The target is alpha-glucosidase SusB from Sphingobacteriaceae, and the sequence shown may be a single domain of it. Its site consists mainly of strands and their adjoining loops, with a small helical patch.

Target sequence: MHTTLVKQLALYVTMYSPLQMAADLPENYEAHQDAFQFIKDVGVDWDDTKILEAEPGDYITIARKEKGKANWFIGAITDENSRQSLISLSFLDKGKKYATIIYKDGKDADWKTNPEAYTIEKRIVTSSSTLKLNLAKGGGAAISLIPVR

Starting minibinder, 63 residues: MSVEEKLEKLFKKFGIILDFKPRYFLKHPEEFVKEFSDEQFKRFFGMDPSQFIKEVEKILKEN

The predicted pose of the binder on its target:
Amino acid sequence: MHTTLVKQLALYVTMYSPLQMAADLPENYEAHQDAFQFIKDVGVDWDDTKILEAEPGDYITIARKEKGKANWFIGAITDENSRQSLISLSFLDKGKKYATIIYKDGKDADWKTNPEAYTIEKRIVTSSSTLKLNLAKGGGAAISLIPVR
Amino acid sequence: MSVEEKLEKLFKKFGIILDFKPRYFLKHPEEFVKEFSDEQFKRFFGMDPSQFIKEVEKILKEN
Repeated sequence: MHTTLVKQLALYVTMYSPLQMAADLPENYEAHQDAFQFIKDVGVDWDDTKILEAEPGDYITIARKEKGKANWFIGAITDENSRQSLISLSFLDKGKKYATIIYKDGKDADWKTNPEAYTIEKRIVTSSSTLKLNLAKGGGAAISLIPVR
Repeated sequence: MSVEEKLEKLFKKFGIILDFKPRYFLKHPEEFVKEFSDEQFKRFFGMDPSQFIKEVEKILKEN
């Protein structure tokens, strides 16, 4: 598959249909349990969708709100070209803070030569925040945004 | 070092980036902690809420 590990996480958001994830964990799951936490956290059904960036055939960044909850998830994917994305979080509820985990392609990540390189960043963001995402070739970003009560 | 800088250093030690000034939201750390469930807090911060409150109060008391 022409994807980094992080792009595989992002596909759980960018694909419209709910995904079945429980019984089919990859062999590398134990080595990447921190990254695969996203799969455990991501919603399987949505009640809102925002297309934040898109160029058909090239790249897409989608935000989706988990059905019946205030949780948001963002998936960003690119093609064979690396890409830098600046994402406004202005779609978030004003006056709220969000505990946010960002799963990113790591340094020198590449779908062909270094597909499992990733980093994890924790932030507390608001609707005024902007995220800078560096997507590797064949890469992506996966983001969970959980409102603090 | 100012209270603001000490709080920013504390969050950097936790590995958490804040998109707002911590002193404004941490004047009453017990109220900040209540914005999370205890489970959410421990999972995100890696410590119990009571430990966090103690650390913040120590910084606030120094100034």

At the start, binder loop residues I16 to F20 run along the target strand from E121 to V125, pairing with it through backbone hydrogen bonds. The binder's helices supply further contacts. All structures and binding effects here come from computation, and none has been measured. Each design makes one or more replacements in the parent, meaning the best binder so far.

Problem: What is the expected binding outcome of F32D with R43Q?

Solution: Probably greatly diminished binding. In the parent, binder F32 in helix 3 grazes target I124, while binder R43 in helix 4 rests against target Q37 and forms a salt bridge with D41. The design has no reliable bound model. A carboxylate near a hydrophobic side chain and the loss of a charge pair are both plausible costs, but they cannot be separated here.

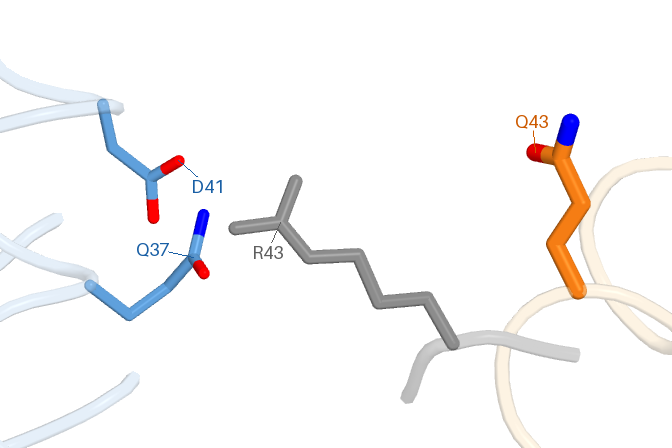
R43Q laid onto the parent's pose, with the old side chain gray, the new one orange, and target Q37 and D41 blue. Dashes in these pictures mark polar contacts in a single prediction; a bond that most other predictions lack is treated as absent in the text.

Problem: Could D19H, E35Y, Q40V and F44Y give the binder a tighter hold on the target?

Solution: No, a far looser hold is predicted. The parent's loop residue D19 forms a salt bridge with target R123 and a hydrogen bond with S129. Its F44, in helix 4, nestles among target A99, T100, I101, K122 and I124. Binder E35 meets target V148 and R149, and binder Q40 brushes target I146. The design cannot be placed with confidence, perhaps because it loses the aspartate's charge or adds a hydroxyl to a closely packed ring.

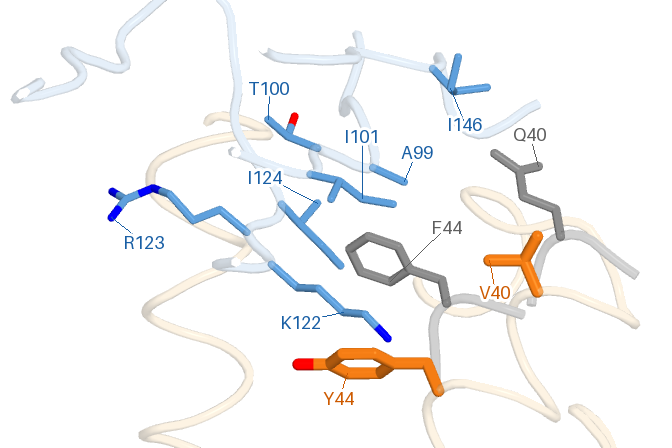
F44Y and Q40V laid onto the parent's pose, with target residues including A99, I101, I124 and I146.

Problem: Up, down, or flat: binding after S37A and F44W?

Solution: Sharply down, in the prediction. Binder S37 sits in a loop without lasting target contact, whereas binder F44 lies across two target strands. No dependable pose emerges. The larger tryptophan may not fit the phenylalanine's space, although a change to the loop could also contribute.

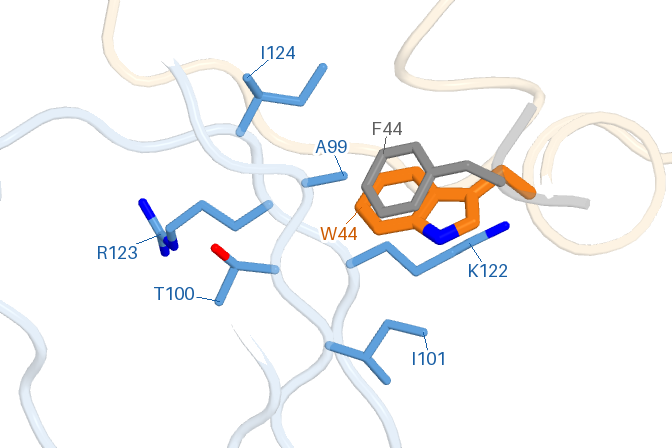
F44W with target A99, T100, I101, K122, R123 and I124.

Problem: Classify the effect of I16E with D19L on binding as increased, decreased, or unchanged.

Solution: Predicted binding is greatly decreased. In the parent's loop, I16 lies against target R123 and I124, and D19 makes polar bonds to target R123 and S129. The design puts charge at the hydrophobic position and hydrocarbon at the charged one. Either mismatch could explain why its placement becomes uncertain.

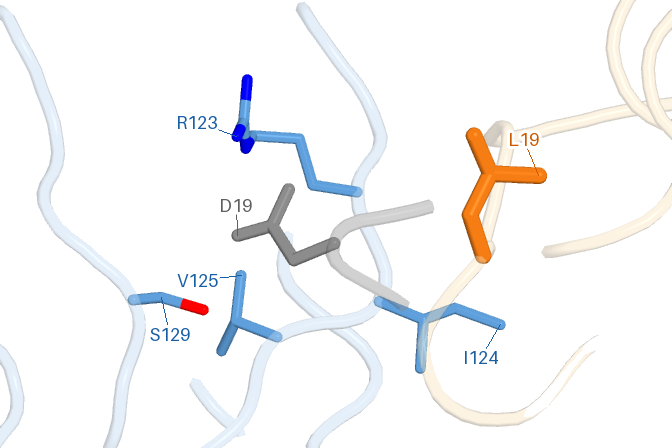
D19L laid onto the parent's pose, beside target R123, I124, V125 and S129.

Problem: Is the design with Q40F and R43K a stronger binder?

Solution: No, it is predicted to bind about as well. In helix 4, position 40 exchanges a faint touch on target I146 for packing against A99. Binder K43 only skims target Q37 and K122, without arginine's salt bridge to target D41. Either gain and loss offset each other, or neither matters much. The starting binder remains the parent.

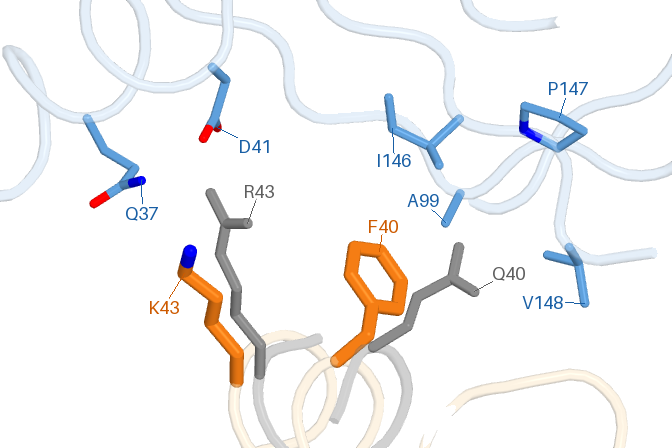
R43K and Q40F with target Q37, D41, A99, I146, P147 and V148.

Problem: Would passing over D19Q with R43H mean missing a better binder?

Solution: No, computed binding declines steeply. Both of the parent's salt bridges, to target R123 and D41, come from the replaced side chains. Neutral glutamine and mostly neutral histidine are poor substitutes for charged groups, and no convincing complex results. Since the previous design tolerates losing the bridge to target D41, suspicion falls more on D19Q.

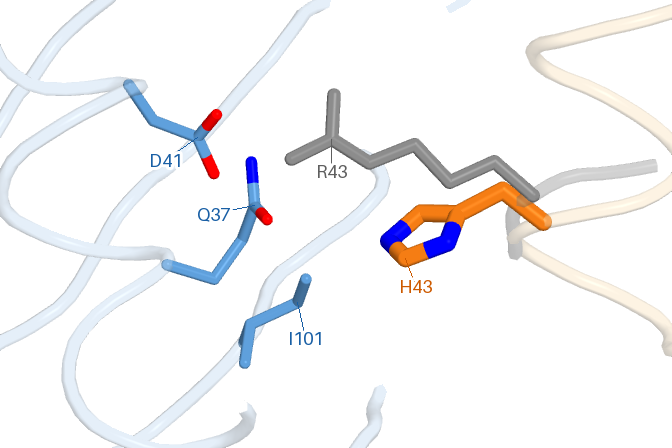
R43H laid onto the parent's pose, near target Q37, D41 and I101.

Problem: What is the expected binding outcome of F14H, Y24E, E35Q and Q40R?

Solution: Probably improved binding. Binder positions 14 and 24, in helices 1 and 2, have no persistent target contact before or after. Binder Q35 keeps the glutamate's contacts with target V148 and R149, and the longer R40 now lies against target I146. Binder F11 and F32 also settle onto target I124. Fuller hydrophobic packing may explain the gain, though no single replacement can take the credit. All four carry forward in the new parent.

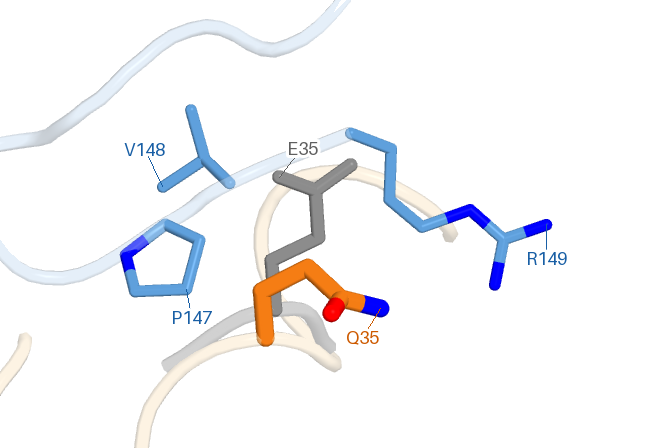
E35Q with target P147, V148 and R149, the old binder laid onto the new pose.

Problem: Could G15E and F25L tighten the binder's hold?

Solution: No, the modelled hold stays similar. Binder loop position 15 grazes target K122 as either glycine or glutamate. In helix 2, leucine keeps F25's contact with target K97 but drops the one with V148, and binder R43 loses a backbone hydrogen bond to target K122. These losses appear tolerable, but the parent is retained.

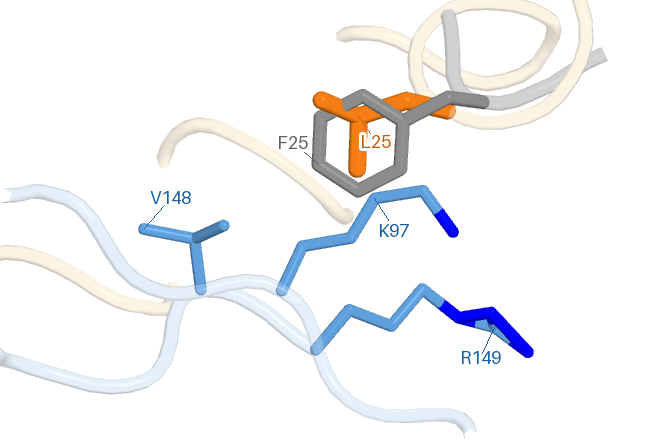
F25L with target K97, V148 and R149.

Problem: Does binding go up, go down, or stay flat after D19Y?

Solution: It is predicted to go far down. Binder D19 pairs with target R123, hydrogen-bonds to S129, lies against V125 and shares a backbone hydrogen bond with I124. With tyrosine there, the binder finds no trustworthy pose. This lone replacement shows that the position matters in its own right, probably because a small, negatively charged group suits its partners.

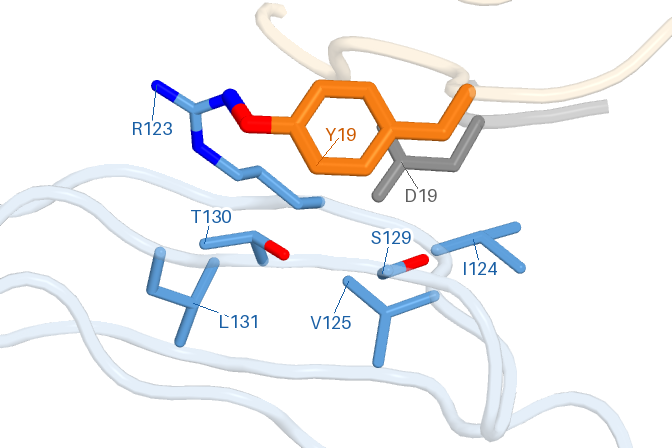
D19Y with target R123, I124, V125, S129, T130 and L131.

Problem: Is binding increased, decreased, or unchanged by I16L with F25M?

Solution: Greatly decreased, by computation. Binder position 16 shifts its packing from target I124 to K122, while binder M25 keeps target K97 and loses V148. The design containing F25L loses that same contact harmlessly, which points tentatively to I16L. Leucine branches farther from the backbone than isoleucine and may fit this extended segment less well.

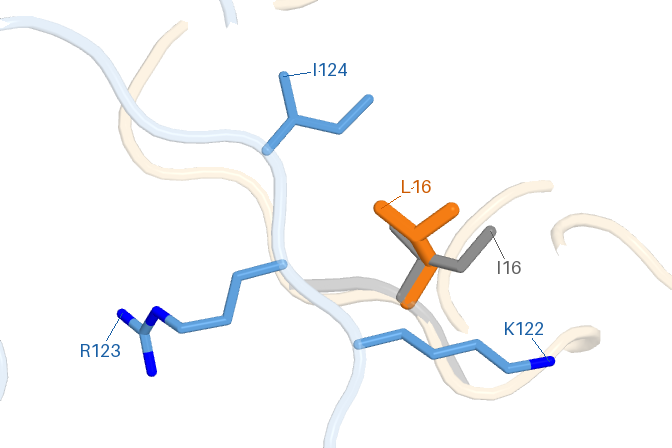
I16L with target K122, R123 and I124.

Problem: Does L18M make a stronger binder?

Solution: No, it is predicted to be weaker. Both side chains reach from the binder's loop to target I124, so the contacts do not explain the drop. Methionine is more flexible and may cost more to hold in place.

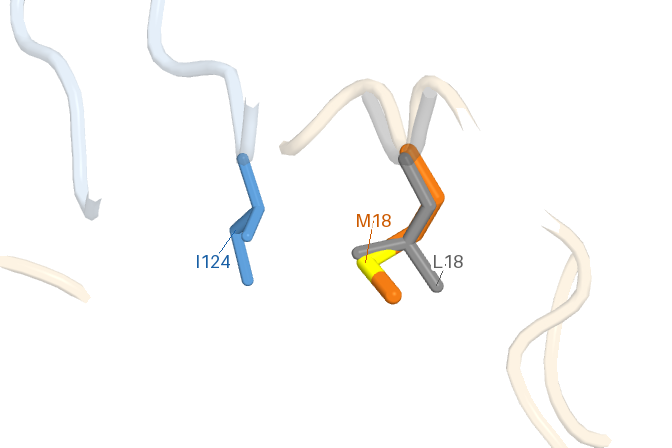
L18M beside target I124.

Problem: Would leaving D19N with F25W out of a panel mean missing a better binder?

Solution: No, expected binding falls a long way. Binder N19 keeps the backbone bond to target I124, but the salt bridge to R123 becomes a hydrogen bond, and the bond to S129 becomes simple contact. Binder W25 stays on target K97 and exchanges V148 for I124. Asparagine is nearly the same shape as aspartate, so the result suggests that charge matters, although the bulky tryptophan may share the blame.

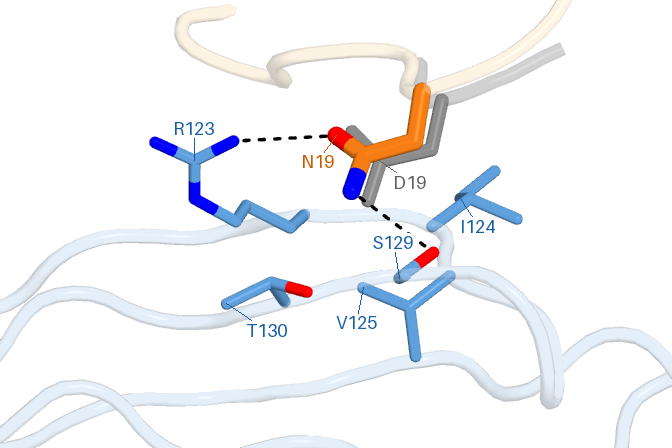
D19N with target R123, I124, V125, S129 and T130.

Problem: What binding outcome is expected from I16V?

Solution: Probably improved binding. The parent's I16 rests on target I124 alone, whereas valine meets K122, R123 and I124. Binder F25 also gains a backbone hydrogen bond to target R149. Valine keeps isoleucine's branching next to the backbone, which favors extended chains, and being one carbon smaller may let the loop sit more snugly. I16V carries forward.

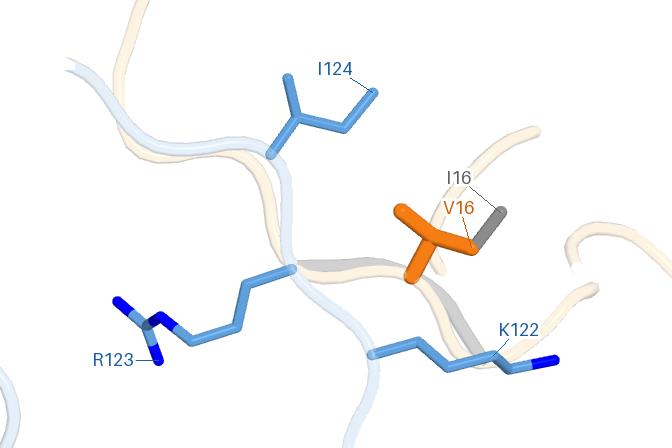
I16V with target K122, R123 and I124.

Problem: Could K34N give the binder a firmer grip?

Solution: No, the predicted grip is looser. Neither residue at this helix 3 position stays in contact with the target, yet binder V16 loses target R123 and binder F25 loses its backbone bond to target R149. The effect seems indirect. Asparagine favors helices less than lysine does and may disturb the scaffold behind the interface.

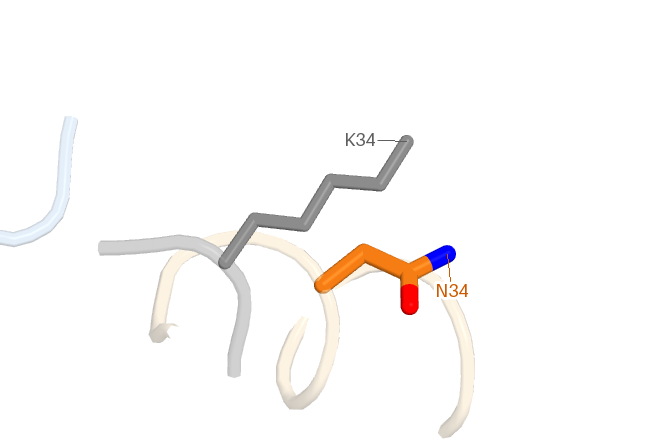
K34N, with no target residue close enough to be drawn.

Problem: Up, down, or flat: binding after R40D?

Solution: Down by a wide margin in the model. The parent's R40 only brushes target I146, and aspartate makes no lasting contact. Elsewhere, binder F11 parts from target I124, binder V16 parts from target R123, and binder F25 loses its bond to target R149. A short, acidic side chain here may shift how the whole binder sits, so even a light contact can mark a sensitive position.

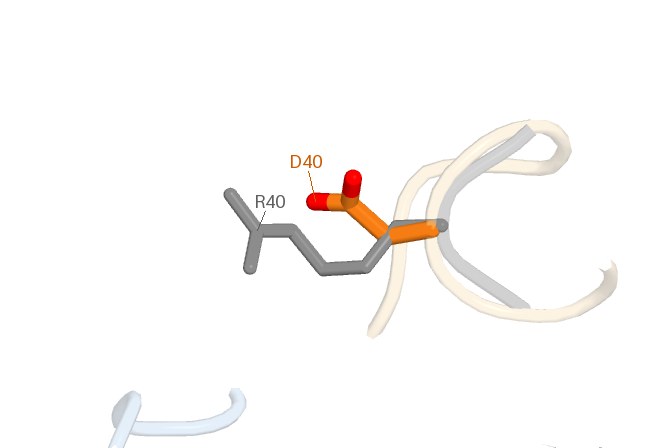
R40D, with the old binder laid onto the new pose and no target residue near enough to show.

Problem: Classify binding after F11Y, F25V, F36Y and F45E as increased, decreased, or unchanged.

Solution: Heavily decreased, according to the prediction. One phenylalanine changes in each binder helix. In the parent, F11 lies on target I124 and F45 grazes it, F25 covers target K97, V148 and R149, and F36 meets target A99 and V148. The design has no well-defined pose. Adding hydroxyls and a charge while removing rings could disrupt the interface, the binder's own fold, or both.

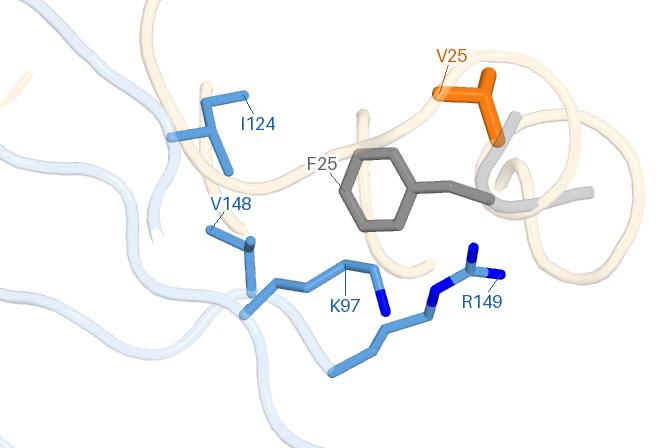
F25V laid onto the parent's pose, with target K97, I124, V148 and R149.

Problem: Is the design with L7I and R43K a stronger binder?

Solution: Yes, it is predicted to be stronger. Binder position 7, in helix 1, has no sustained target contact either way. This parent's R43 rests on target Q37 with no salt bridge to lose, and lysine lightly touches target Q37, D41 and K122. Binder R40 gains a hydrogen bond to the backbone of target P147, while binder D19 and F36 gain packing on target S129 and I124, respectively. In exchange, binder F11 leaves target I124, and binder F25 loses target K97 and its bond to R149. The benefit may come from this overall resettling and cannot be assigned to either replacement. Both carry forward.

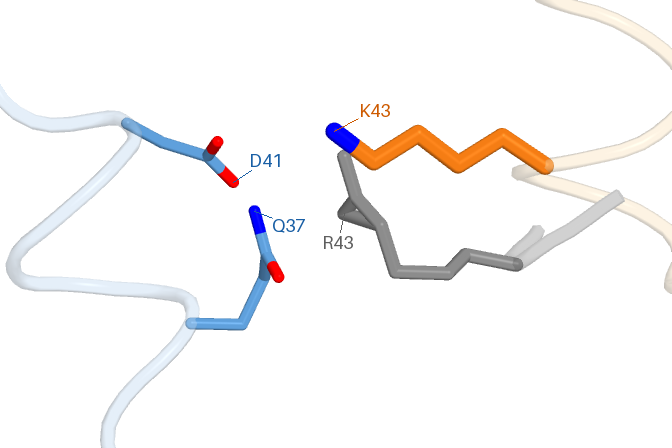
R43K with target Q37 and D41.

Problem: Would skipping D19E with R40Y mean overlooking a better binder?

Solution: No, predicted binding drops severely. The parent's R40 hydrogen-bonds to the backbone of target P147 and V148, an arrangement tyrosine is unlikely to reproduce. Glutamate keeps binder D19's charge, but its extra carbon may misalign it with target R123 and S129. Without a credible pose, both explanations remain open.

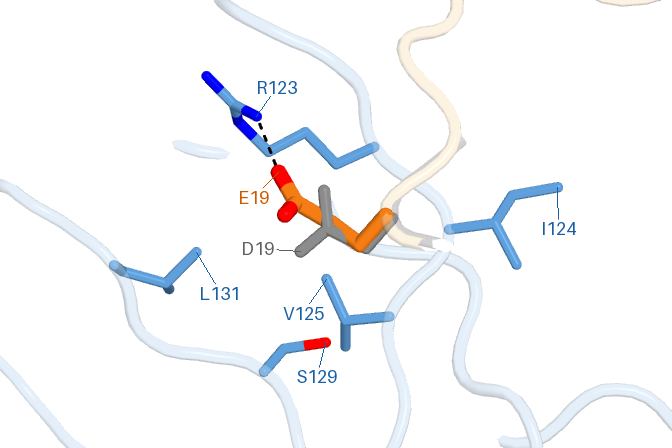
D19E with target R123, I124, V125, S129 and L131.

Problem: What is the expected binding outcome of I17V, L18F, F20E and F44W?

Solution: Probably much diminished binding. In the parent's loop, I17 lies against target E121 and R123 and pairs with the backbone of K122 and I124. Binder L18 and F20 both cover target I124, with F20 also reaching target K97 and T126. The design cannot be positioned reliably. Reshaping this loop and adding a charge may spoil its fit, and tryptophan may again crowd the space around binder position 44.

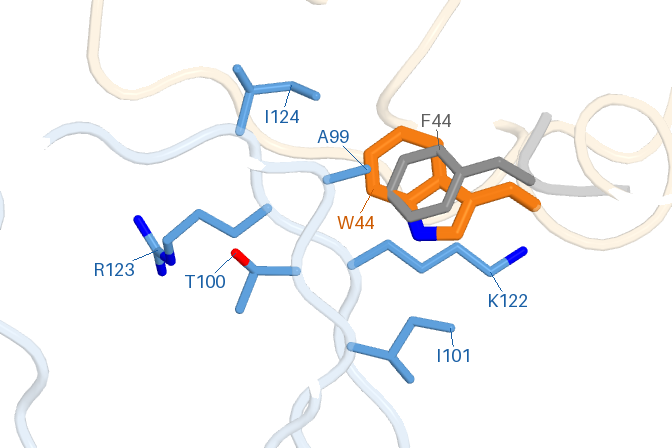
F44W with target A99, T100, I101, K122, R123 and I124.

The best design overall is the one produced by L7I with R43K, which also inherits F14H, I16V, Y24E, E35Q and Q40R. Its predicted binding is far better than that of the starting binder, and its interface is modelled with confidence.

Final sequence: MSVEEKIEKLFKKHGVILDFKPREFLKHPEEFVKQFSDERFKKFFGMDPSQFIKEVEKILKEN

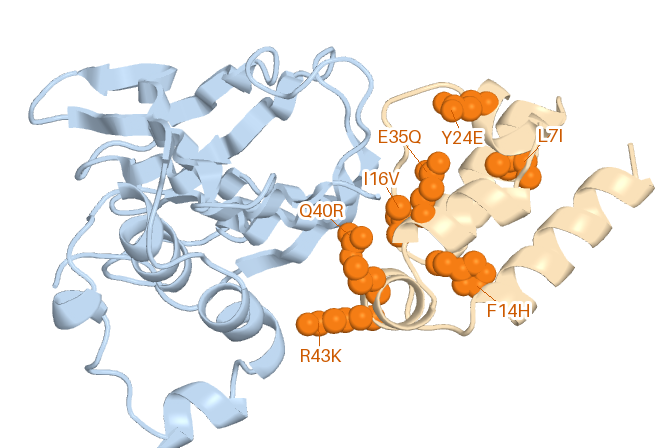
The whole final complex, with the target pale blue, the binder pale orange, and side chains that differ from the start as orange spheres.

The predictions favor a binder whose loop pairs with the backbone of target K122 and I124 and which surrounds the I124 side chain with hydrophobic groups. In the final binder these are V16, L18, F20, F32 and F36, while I17 and D19 make the backbone bonds. Shape matters as well as hydrophobicity: valine does better than isoleucine at binder position 16, and leucine better than methionine at 18.

At binder position 19, the predictions favor aspartate, facing target R123 and S129. Every design that replaces it fares far worse, although only tyrosine is tested alone. Phenylalanine is the favored residue at binder position 44, against target A99 to I101 and K122, with the caution that tyrosine and tryptophan appear only alongside other replacements.

Near the end of the target chain, the best model has binder Q35 against target V148 and R149, and a long hydrogen-bond donor, R40, reaching the target backbone. A salt bridge from binder position 43 to target D41 appears dispensable. The predictions argue against aspartate at binder position 40 and asparagine at 34 and, less directly, against introducing charges at the hydrophobic positions around target I124.